Shaping a minibinder against LptE

The chemical problem at this site was one of mixed character. On LptE, a bacterial lipoprotein involved in lipopolysaccharide assembly, a set of strands lies beside a helix, with greasy side chains interspersed among amides and charges. Any partner must displace water from such a surface while satisfying the polar groups it covers.

The target sequence was: MQRGFSMGTTLTRWLTILLTGLLLQACGFQMRGTAIPPELMTMKVVGDNKSDFYRLVTTRLKAAGVQLADKEGIPVLTLSGVGSTSQVASVDSIGQAREYVLGYNTQFTVSMPGKPTQVFPIAFNRSFLNKPDAALASSREQEQLGKEMQEQAANLVIRQLSQVKF

The starting minibinder, 66 residues long, was: SKVPSAREMYEITREYFRKRGYKEPPKGAAEYYSDPPGPSDEDEDLYVEFLQSPEFLAAFERKRQQ

Predicted complex (target, then binder):
Amino acid sequence: MQRGFSMGTTLTRWLTILLTGLLLQACGFQMRGTAIPPELMTMKVVGDNKSDFYRLVTTRLKAAGVQLADKEGIPVLTLSGVGSTSQVASVDSIGQAREYVLGYNTQFTVSMPGKPTQVFPIAFNRSFLNKPDAALASSREQEQLGKEMQEQAANLVIRQLSQVKF
Amino acid sequence: SKVPSAREMYEITREYFRKRGYKEPPKGAAEYYSDPPGPSDEDEDLYVEFLQSPEFLAAFERKRQQ
């Protein structure tokens, strides 16, 4: 009295697995922190357009689907200049710098028609070990670190655009 | 305008995350000379939360008023 199994039951299981897989892919398509608010999908960017920071931010905006335009009545993203600093964090047994703290600071503003301008300061730091016996290699590592800090600052600009209030 | 020094920001950042149970701030530049992954989405979100915190913003307000 119990049961009868058929090929239709197996087909139903495969269809269910397929549908579940499609739903999971749809849910995972838009990751957190990559979505630009709809209000900012067309904007003007103001800043030093010859700087690496400006290029890194505008490249990321375009990759996120933002259309950059130069016209009135659209949101304006203003990129300030970038400041960097270096400070000794520790010394070795003979008083030479062992560790440095590098500071990176900037800010951006978002201006929308009829709304107060919102200001977003960005500051962060990195440390690195000084390598006095390998001065050329240390110089190359500092240069690479500087590039990575600029990229992180640009990422933080993009991430904070999702936090803009309308 | 004036901004906090690297030393001031270093200490403010460490204290903010220490108070929240972290041994150190989210991974950063010290990892660039090894083969680690870059910052995770979670680490970046934590850092954005810090950038909007009263502790961070107060440091900028103090410097703007000096």

The binder's first and third helices rested on the target's strands, its second helix lay mainly against the target's helix, and a long loop ran between its first two helices. All structures here were modeled, so take every effect on binding as a prediction rather than a measurement.

1. The first step was R7Q+Y32K. Arg7, in the binder's first helix, hydrogen-bonded through its backbone to target Gln87, and loop residue Tyr32 lay against target Glu148. When the pair was modeled, the complex was essentially unaffected, and the start remained the running best. Gln7 kept the bond and leaned on Gln87, while Lys32 found no lasting partner. A backbone bond can survive a change of side chain, which may explain part of this tolerance.

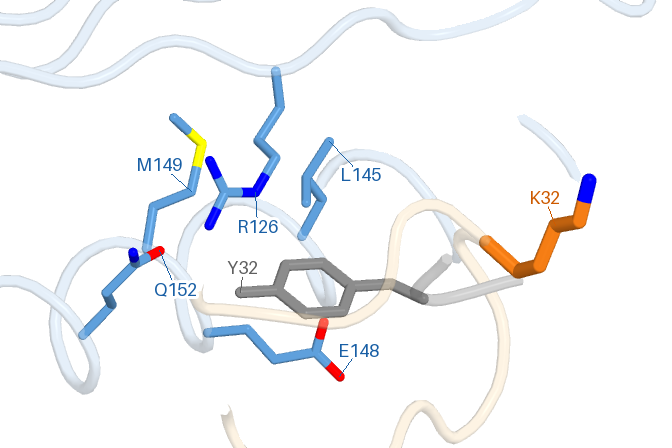
Y32K near target Arg126, Leu145 and Glu148, with the old side chain in gray, the new one in orange and target residues in blue. Each close-up shows one of several predicted models, with close polar atoms joined by dashes; some don't hold up in repeat predictions, and the text doesn't count them.

2. Next came L51W, in the binder's second helix, where leucine touched target Leu156 and Gln160. The predicted verdict was a loss, so leucine stayed. The variant could not be placed reliably on the target; perhaps the indole was too bulky for the space.

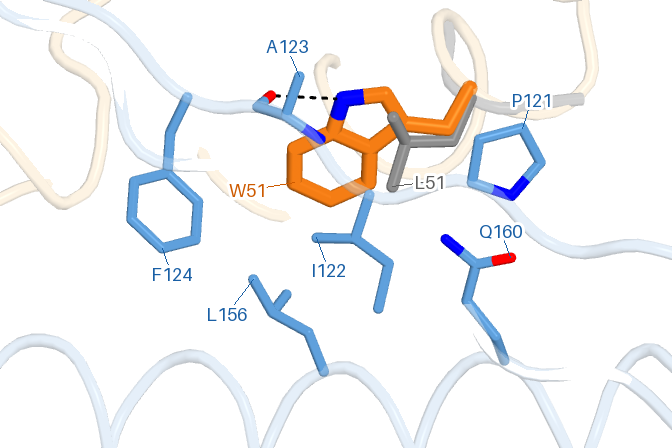
L51W beside target Ile122, Phe124, Leu156 and Gln160.

3. Y33H+E44D changed a loop tyrosine with no lasting target contact and a second-helix glutamate that formed a salt bridge with target Arg159. After these edits, the binder was expected to bind about as before, and neither was kept. His33 reached target Gln144, Leu145 and Glu148, hydrogen-bonding to the last, while Asp44 retained the bridge and bonded to target Gln152. The added contacts did not explain the flat result.

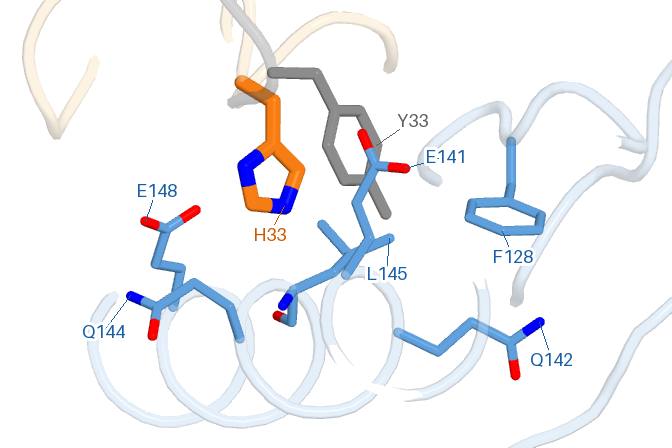
Y33H with target Gln144, Leu145 and Glu148.

4. E44Q+F56Y removed the charge facing target Arg159 and added a hydroxyl to a third-helix ring that covered target Pro121, Ile122 and Ala123. This variant's computed binding was weaker than that of the running best, and it was dropped. No trustworthy arrangement emerged, and either edit could have been responsible.

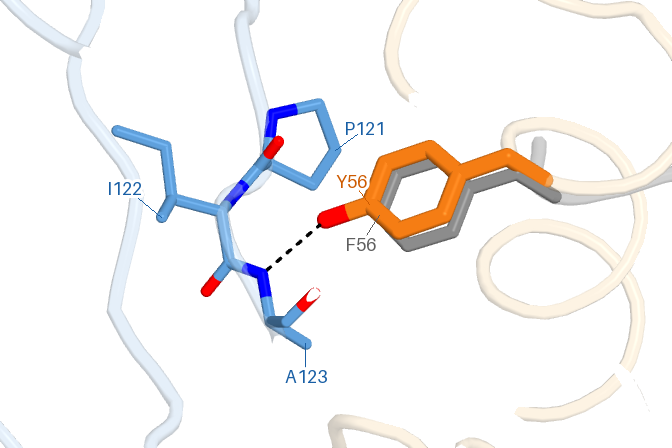
F56Y beside target Pro121, Ile122 and Ala123.

5. D41E lengthened another second-helix acid that paired with target Arg159. Built from the running best, the variant was predicted to be neither stronger nor weaker, so aspartate remained. Glu41 exchanged the salt bridge for a backbone hydrogen bond to the same arginine, possibly an even trade.

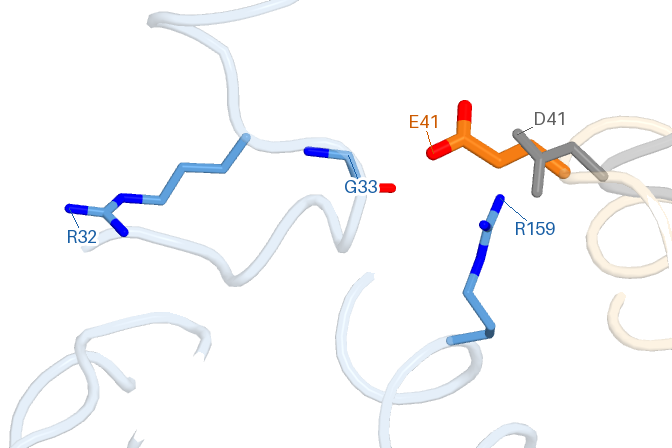
D41E with target Arg32, Gly33 and Arg159.

6. A30L+V48Q enlarged a loop alanine that grazed target Arg126 and replaced a second-helix valine resting on target Gln160. With both applied, contact with the target was expected to weaken, and both were set aside. The binder's placement was uncertain. Crowding in the loop and loss of a compact nonpolar contact were both plausible causes.

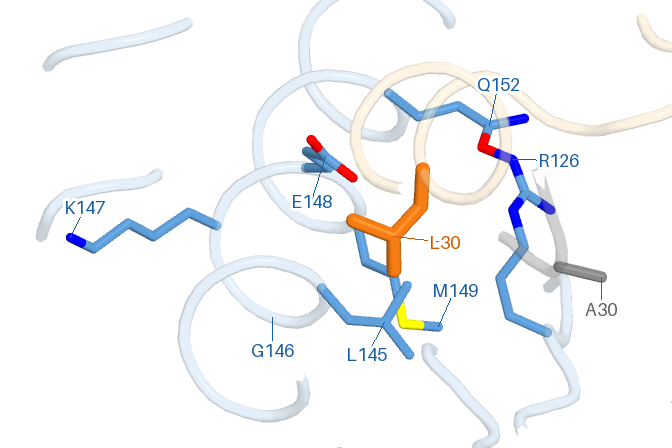
A30L, with the variant laid onto the earlier design's pose, near target Arg126, Leu145, Met149 and Gln152.

7. A30G removed the methyl group from the alanine that skimmed target Arg126. When it was modeled, the complex was stabilized, and this became the running best. Gly30 only brushed target Asn125, Arg126 and Ser127, but the backbone of binder Gly28 gained a hydrogen bond to Arg126. Glycine's small size and conformational freedom probably let the loop settle against the strand.

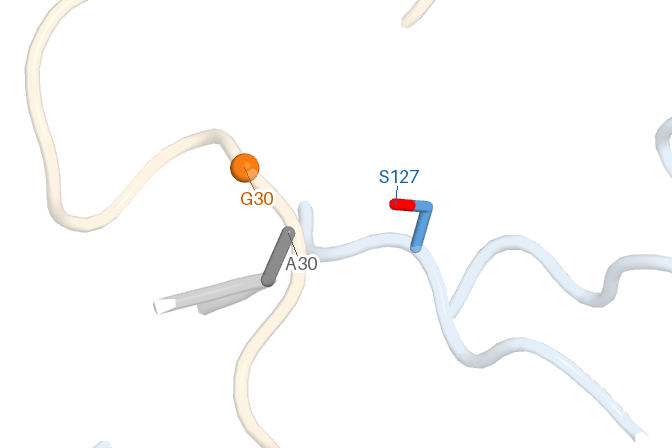
A30G beside target Ser127.

8. L51T put a short, polar, branched residue where the binder's leucine met target Leu156 and Gln160. The computed verdict was a loss, and the edit was discarded. There was no dependable structure to inspect, but together with the tryptophan result, this suggested a need for leucine's particular size and greasiness.

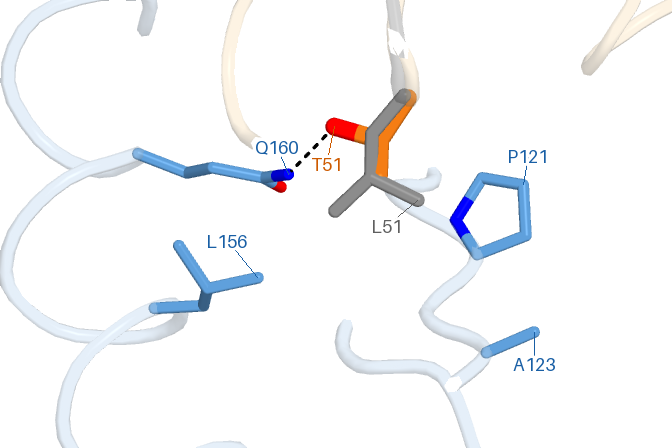
L51T among target Pro121, Ala123, Leu156 and Gln160.

9. E31Q neutralized a loop glutamate that made only glancing contact with target Ser127. After the edit, predicted binding was much as before, and glutamate stayed. Gln31 grazed target Arg126, and binder Gly28 gained a backbone bond to target Gln152. So loosely engaged a side chain apparently mattered little in this design.

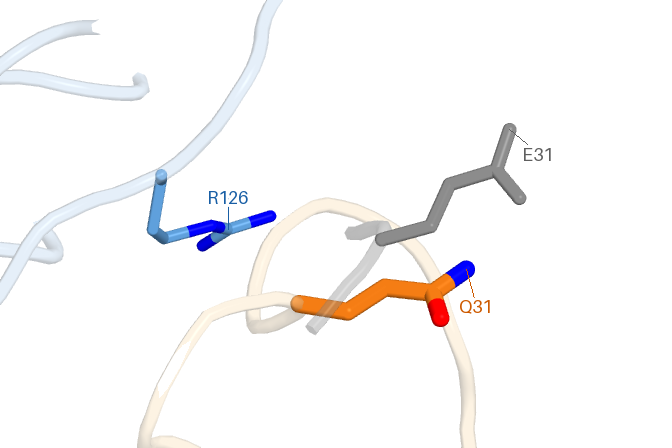
E31Q near target Arg126, with the old binder laid onto the new pose.

10. M9A+L51Q altered two of the binder's helices. Met9 had touched target Ala123 and bonded through its backbone to target Asn125; Leu51 had rested on target Leu156 and Gln160. Modeled binding was far weaker than that of the running best, which stood. No clear binding geometry emerged. Both edits removed nonpolar surface, a likely cost, though their shares could not be separated.

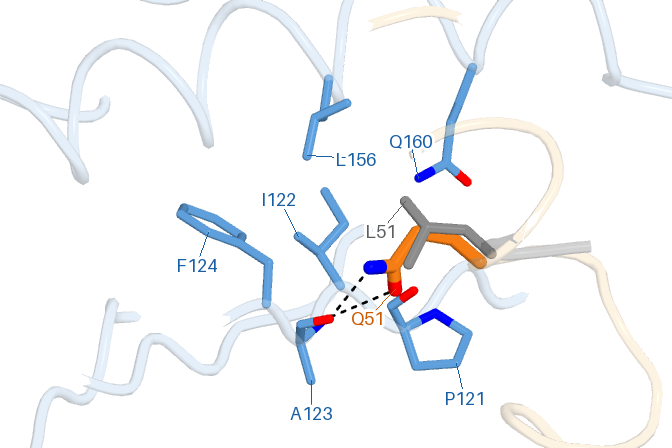
L51Q beside target Ile122, Phe124, Leu156 and Gln160.

11. E44L replaced the binder glutamate that lay along target Arg159 and paired with its charge. The variant was predicted to be the stronger binder and became the running best. Leu44 still lay against Arg159, while binder Tyr32 picked up target Ser127 and Phe128. Arginine has a hydrocarbon stem, and with binder Asp41 and Asp45 available to meet its charge, a nonpolar neighbor may have suited it better than another acid.

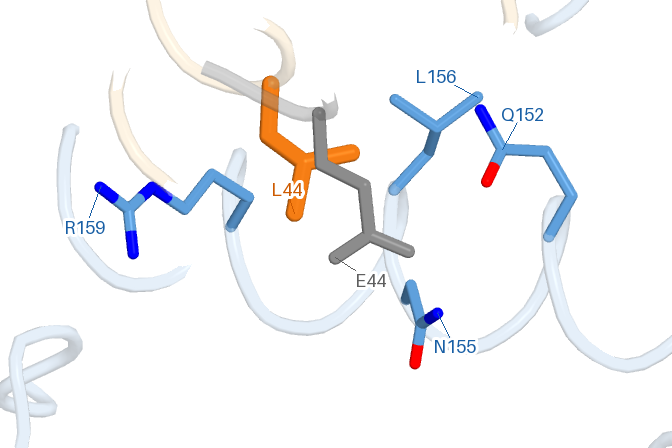
E44L with target Gln152, Asn155, Leu156 and Arg159.

12. M9R+Y47Q changed the methionine on target Ala123 and a second-helix tyrosine that bonded to the Ala123 backbone and touched target Phe124 and Leu156. With these applied, contact was expected to strengthen, and both were carried forward. Arg9 stayed on Ala123 and hydrogen-bonded to target Asn125; Gln47 stayed on Leu156 and hydrogen-bonded to target Gln152. Either new bond might have helped.

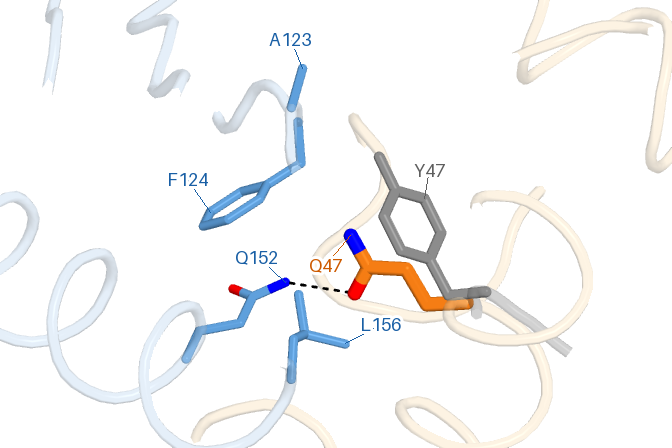
Y47Q among target Ala123, Phe124, Gln152 and Leu156.

13. R9M+S34L restored methionine where arginine had met target Ala123 and Asn125, and replaced a loop serine that had no regular target partner. When the pair was modeled, the complex was stabilized, giving a new running best. Met9 kept only the Ala123 contact, while Leu34 settled on Gln144, Leu145 and Glu148 of the target helix. Covering that patch was a plausible benefit, although S34L was not tested alone.

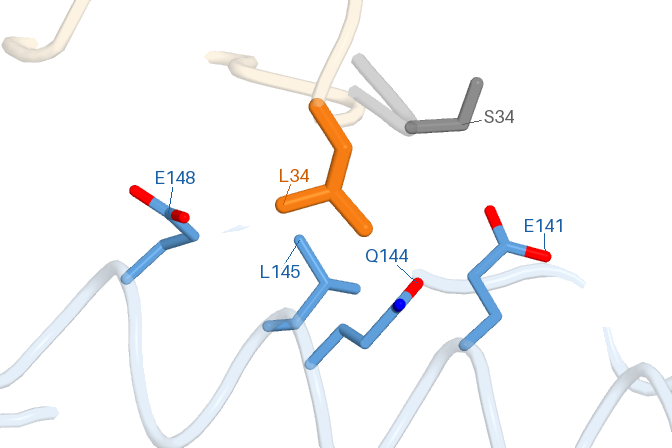
S34L near target Gln144, Leu145 and Glu148, with the old binder laid onto the new pose.

14. E31Q came up again, with binder Glu31 now hydrogen-bonded to target Ser127. The predicted verdict was a loss, and glutamate was retained. Gln31 instead made a backbone bond to target Arg126, and binder Tyr32 lost contact with that arginine. The edit that was neutral in step 9 probably cost something here because there was now a bond to break.

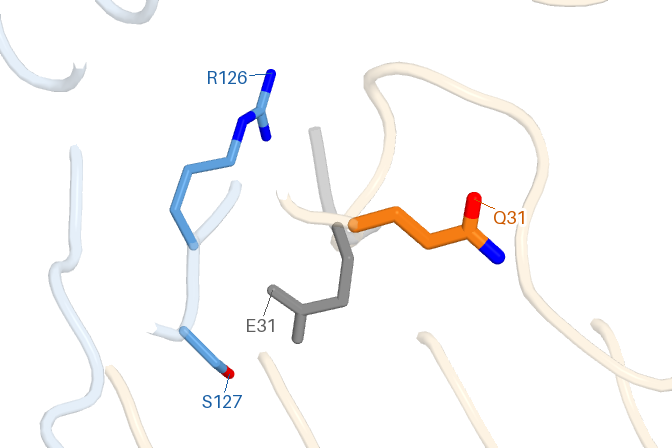
E31Q beside target Arg126 and Ser127.

15. P39S+D41E changed a loop proline lightly touching target Gln152 and the aspartate bridged to target Arg159. After these edits, the binder was expected to bind far more loosely, and neither was kept. Glu41 held the bridge, but Ser39 made no persistent contact, binder Gly28 lost its bond to target Arg126, and binder Leu34 left target Gln144 and Leu145. Proline may have braced the loop, though D41E had been neutral alone only in an earlier design.

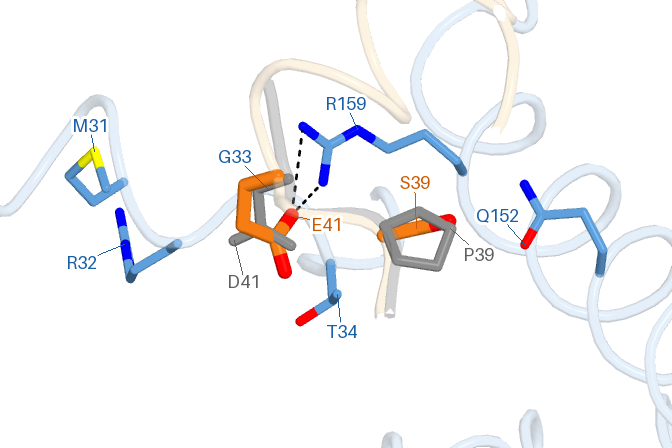
P39S+D41E with target Arg32, Gln152 and Arg159.

16. Q47Y+V48Q edited neighbors in the binder's second helix. Gln47 had engaged target Gln152 and Leu156, and Val48 had rested on target Arg159 and Gln160. Computed binding was far weaker than that of the running best, so the pair was dropped. Without a credible model of the complex, the contacts offered no explanation.

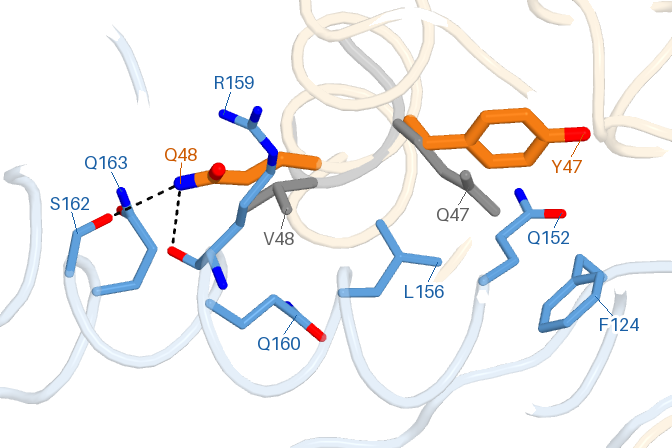
Q47Y+V48Q near target Gln152, Leu156, Arg159 and Gln160.

17. E31F+Q47M put nonpolar residues in place of the binder's hydrogen-bond partners for target Ser127 and Gln152. The variant was predicted to be the weaker binder and was not kept. Phe31 merely skimmed target Asn125 and Arg126, while Met47 lay on target Phe124 and Leu156. The packing apparently did not repay the lost side-chain bonds.

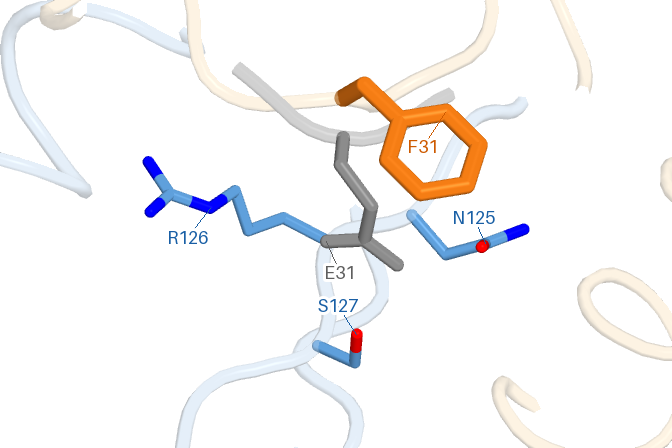
E31F beside target Asn125, Arg126 and Ser127.

18. Q47Y alone replaced the glutamine that bonded to target Gln152 and touched target Leu156. With it applied, contact was expected to weaken greatly, and glutamine stayed. The variant had no well-defined position on the target. Tyrosine had been accommodated in earlier designs, so the edited interface may have come to depend on a slimmer side chain bonding to Gln152.

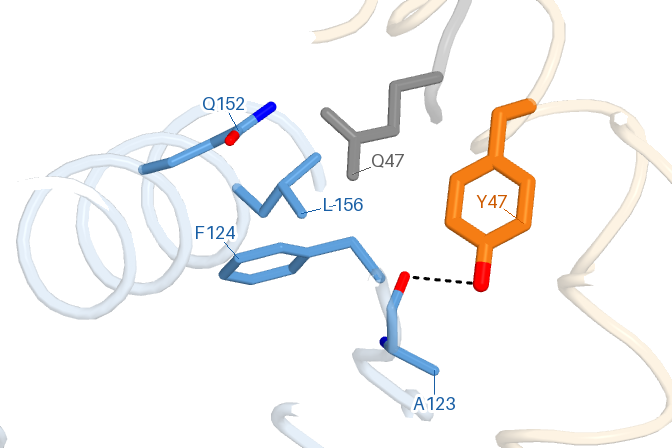
Q47Y among target Ala123, Phe124, Gln152 and Leu156.

The best design overall came from step 13 and carried A30G+S34L+E44L+Y47Q. It was predicted to bind far better than the start, with a confidently modeled interface.

Its sequence was: SKVPSAREMYEITREYFRKRGYKEPPKGAGEYYLDPPGPSDEDLDLQVEFLQSPEFLAAFERKRQQ

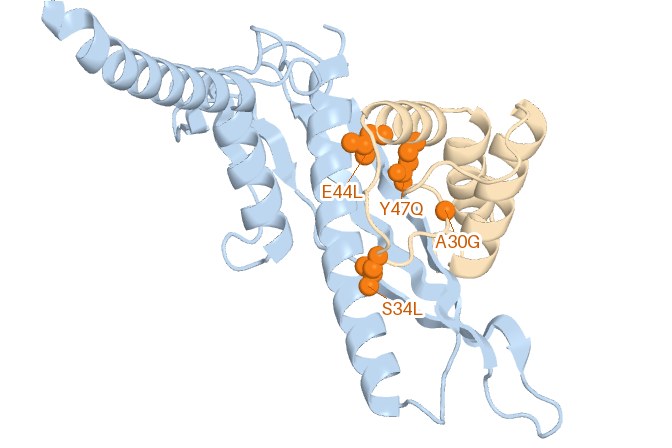
The whole final complex, with the target in pale blue, the binder in pale orange and side chains that differ from the start as orange spheres.

So what did this target want? Along its helix, the predictions favored modest aliphatic side chains from the binder: Leu34 by target Leu145, Leu44 ending up on target Asn155, Val48 on target Arg159 and Gln160, and Leu51 between target Leu156 and strand residue Ile122. Among these they favored well-placed polar groups, with binder Gln47 bonding to target Gln152, and binder Asp41 and Asp45 meeting the charge of Arg159.

On the strands, the favored design covered target Pro121 to Ala123 with its nonpolar Met9, Phe56, Leu57 and Phe60, and bonded to target Gln87 through its first-helix backbone. Its loop approached target Arg126 and Ser127 with a tiny Gly30 and a hydrogen-bonding Glu31, perhaps supported by its Pro39.

The predictions argued against bulky or polar replacements for binder Leu51 and, in the final setting, against tyrosine at binder position 47 or glutamine at 31. Glutamine at binder position 48 and serine at 39 also warranted caution, though each appeared only alongside another edit.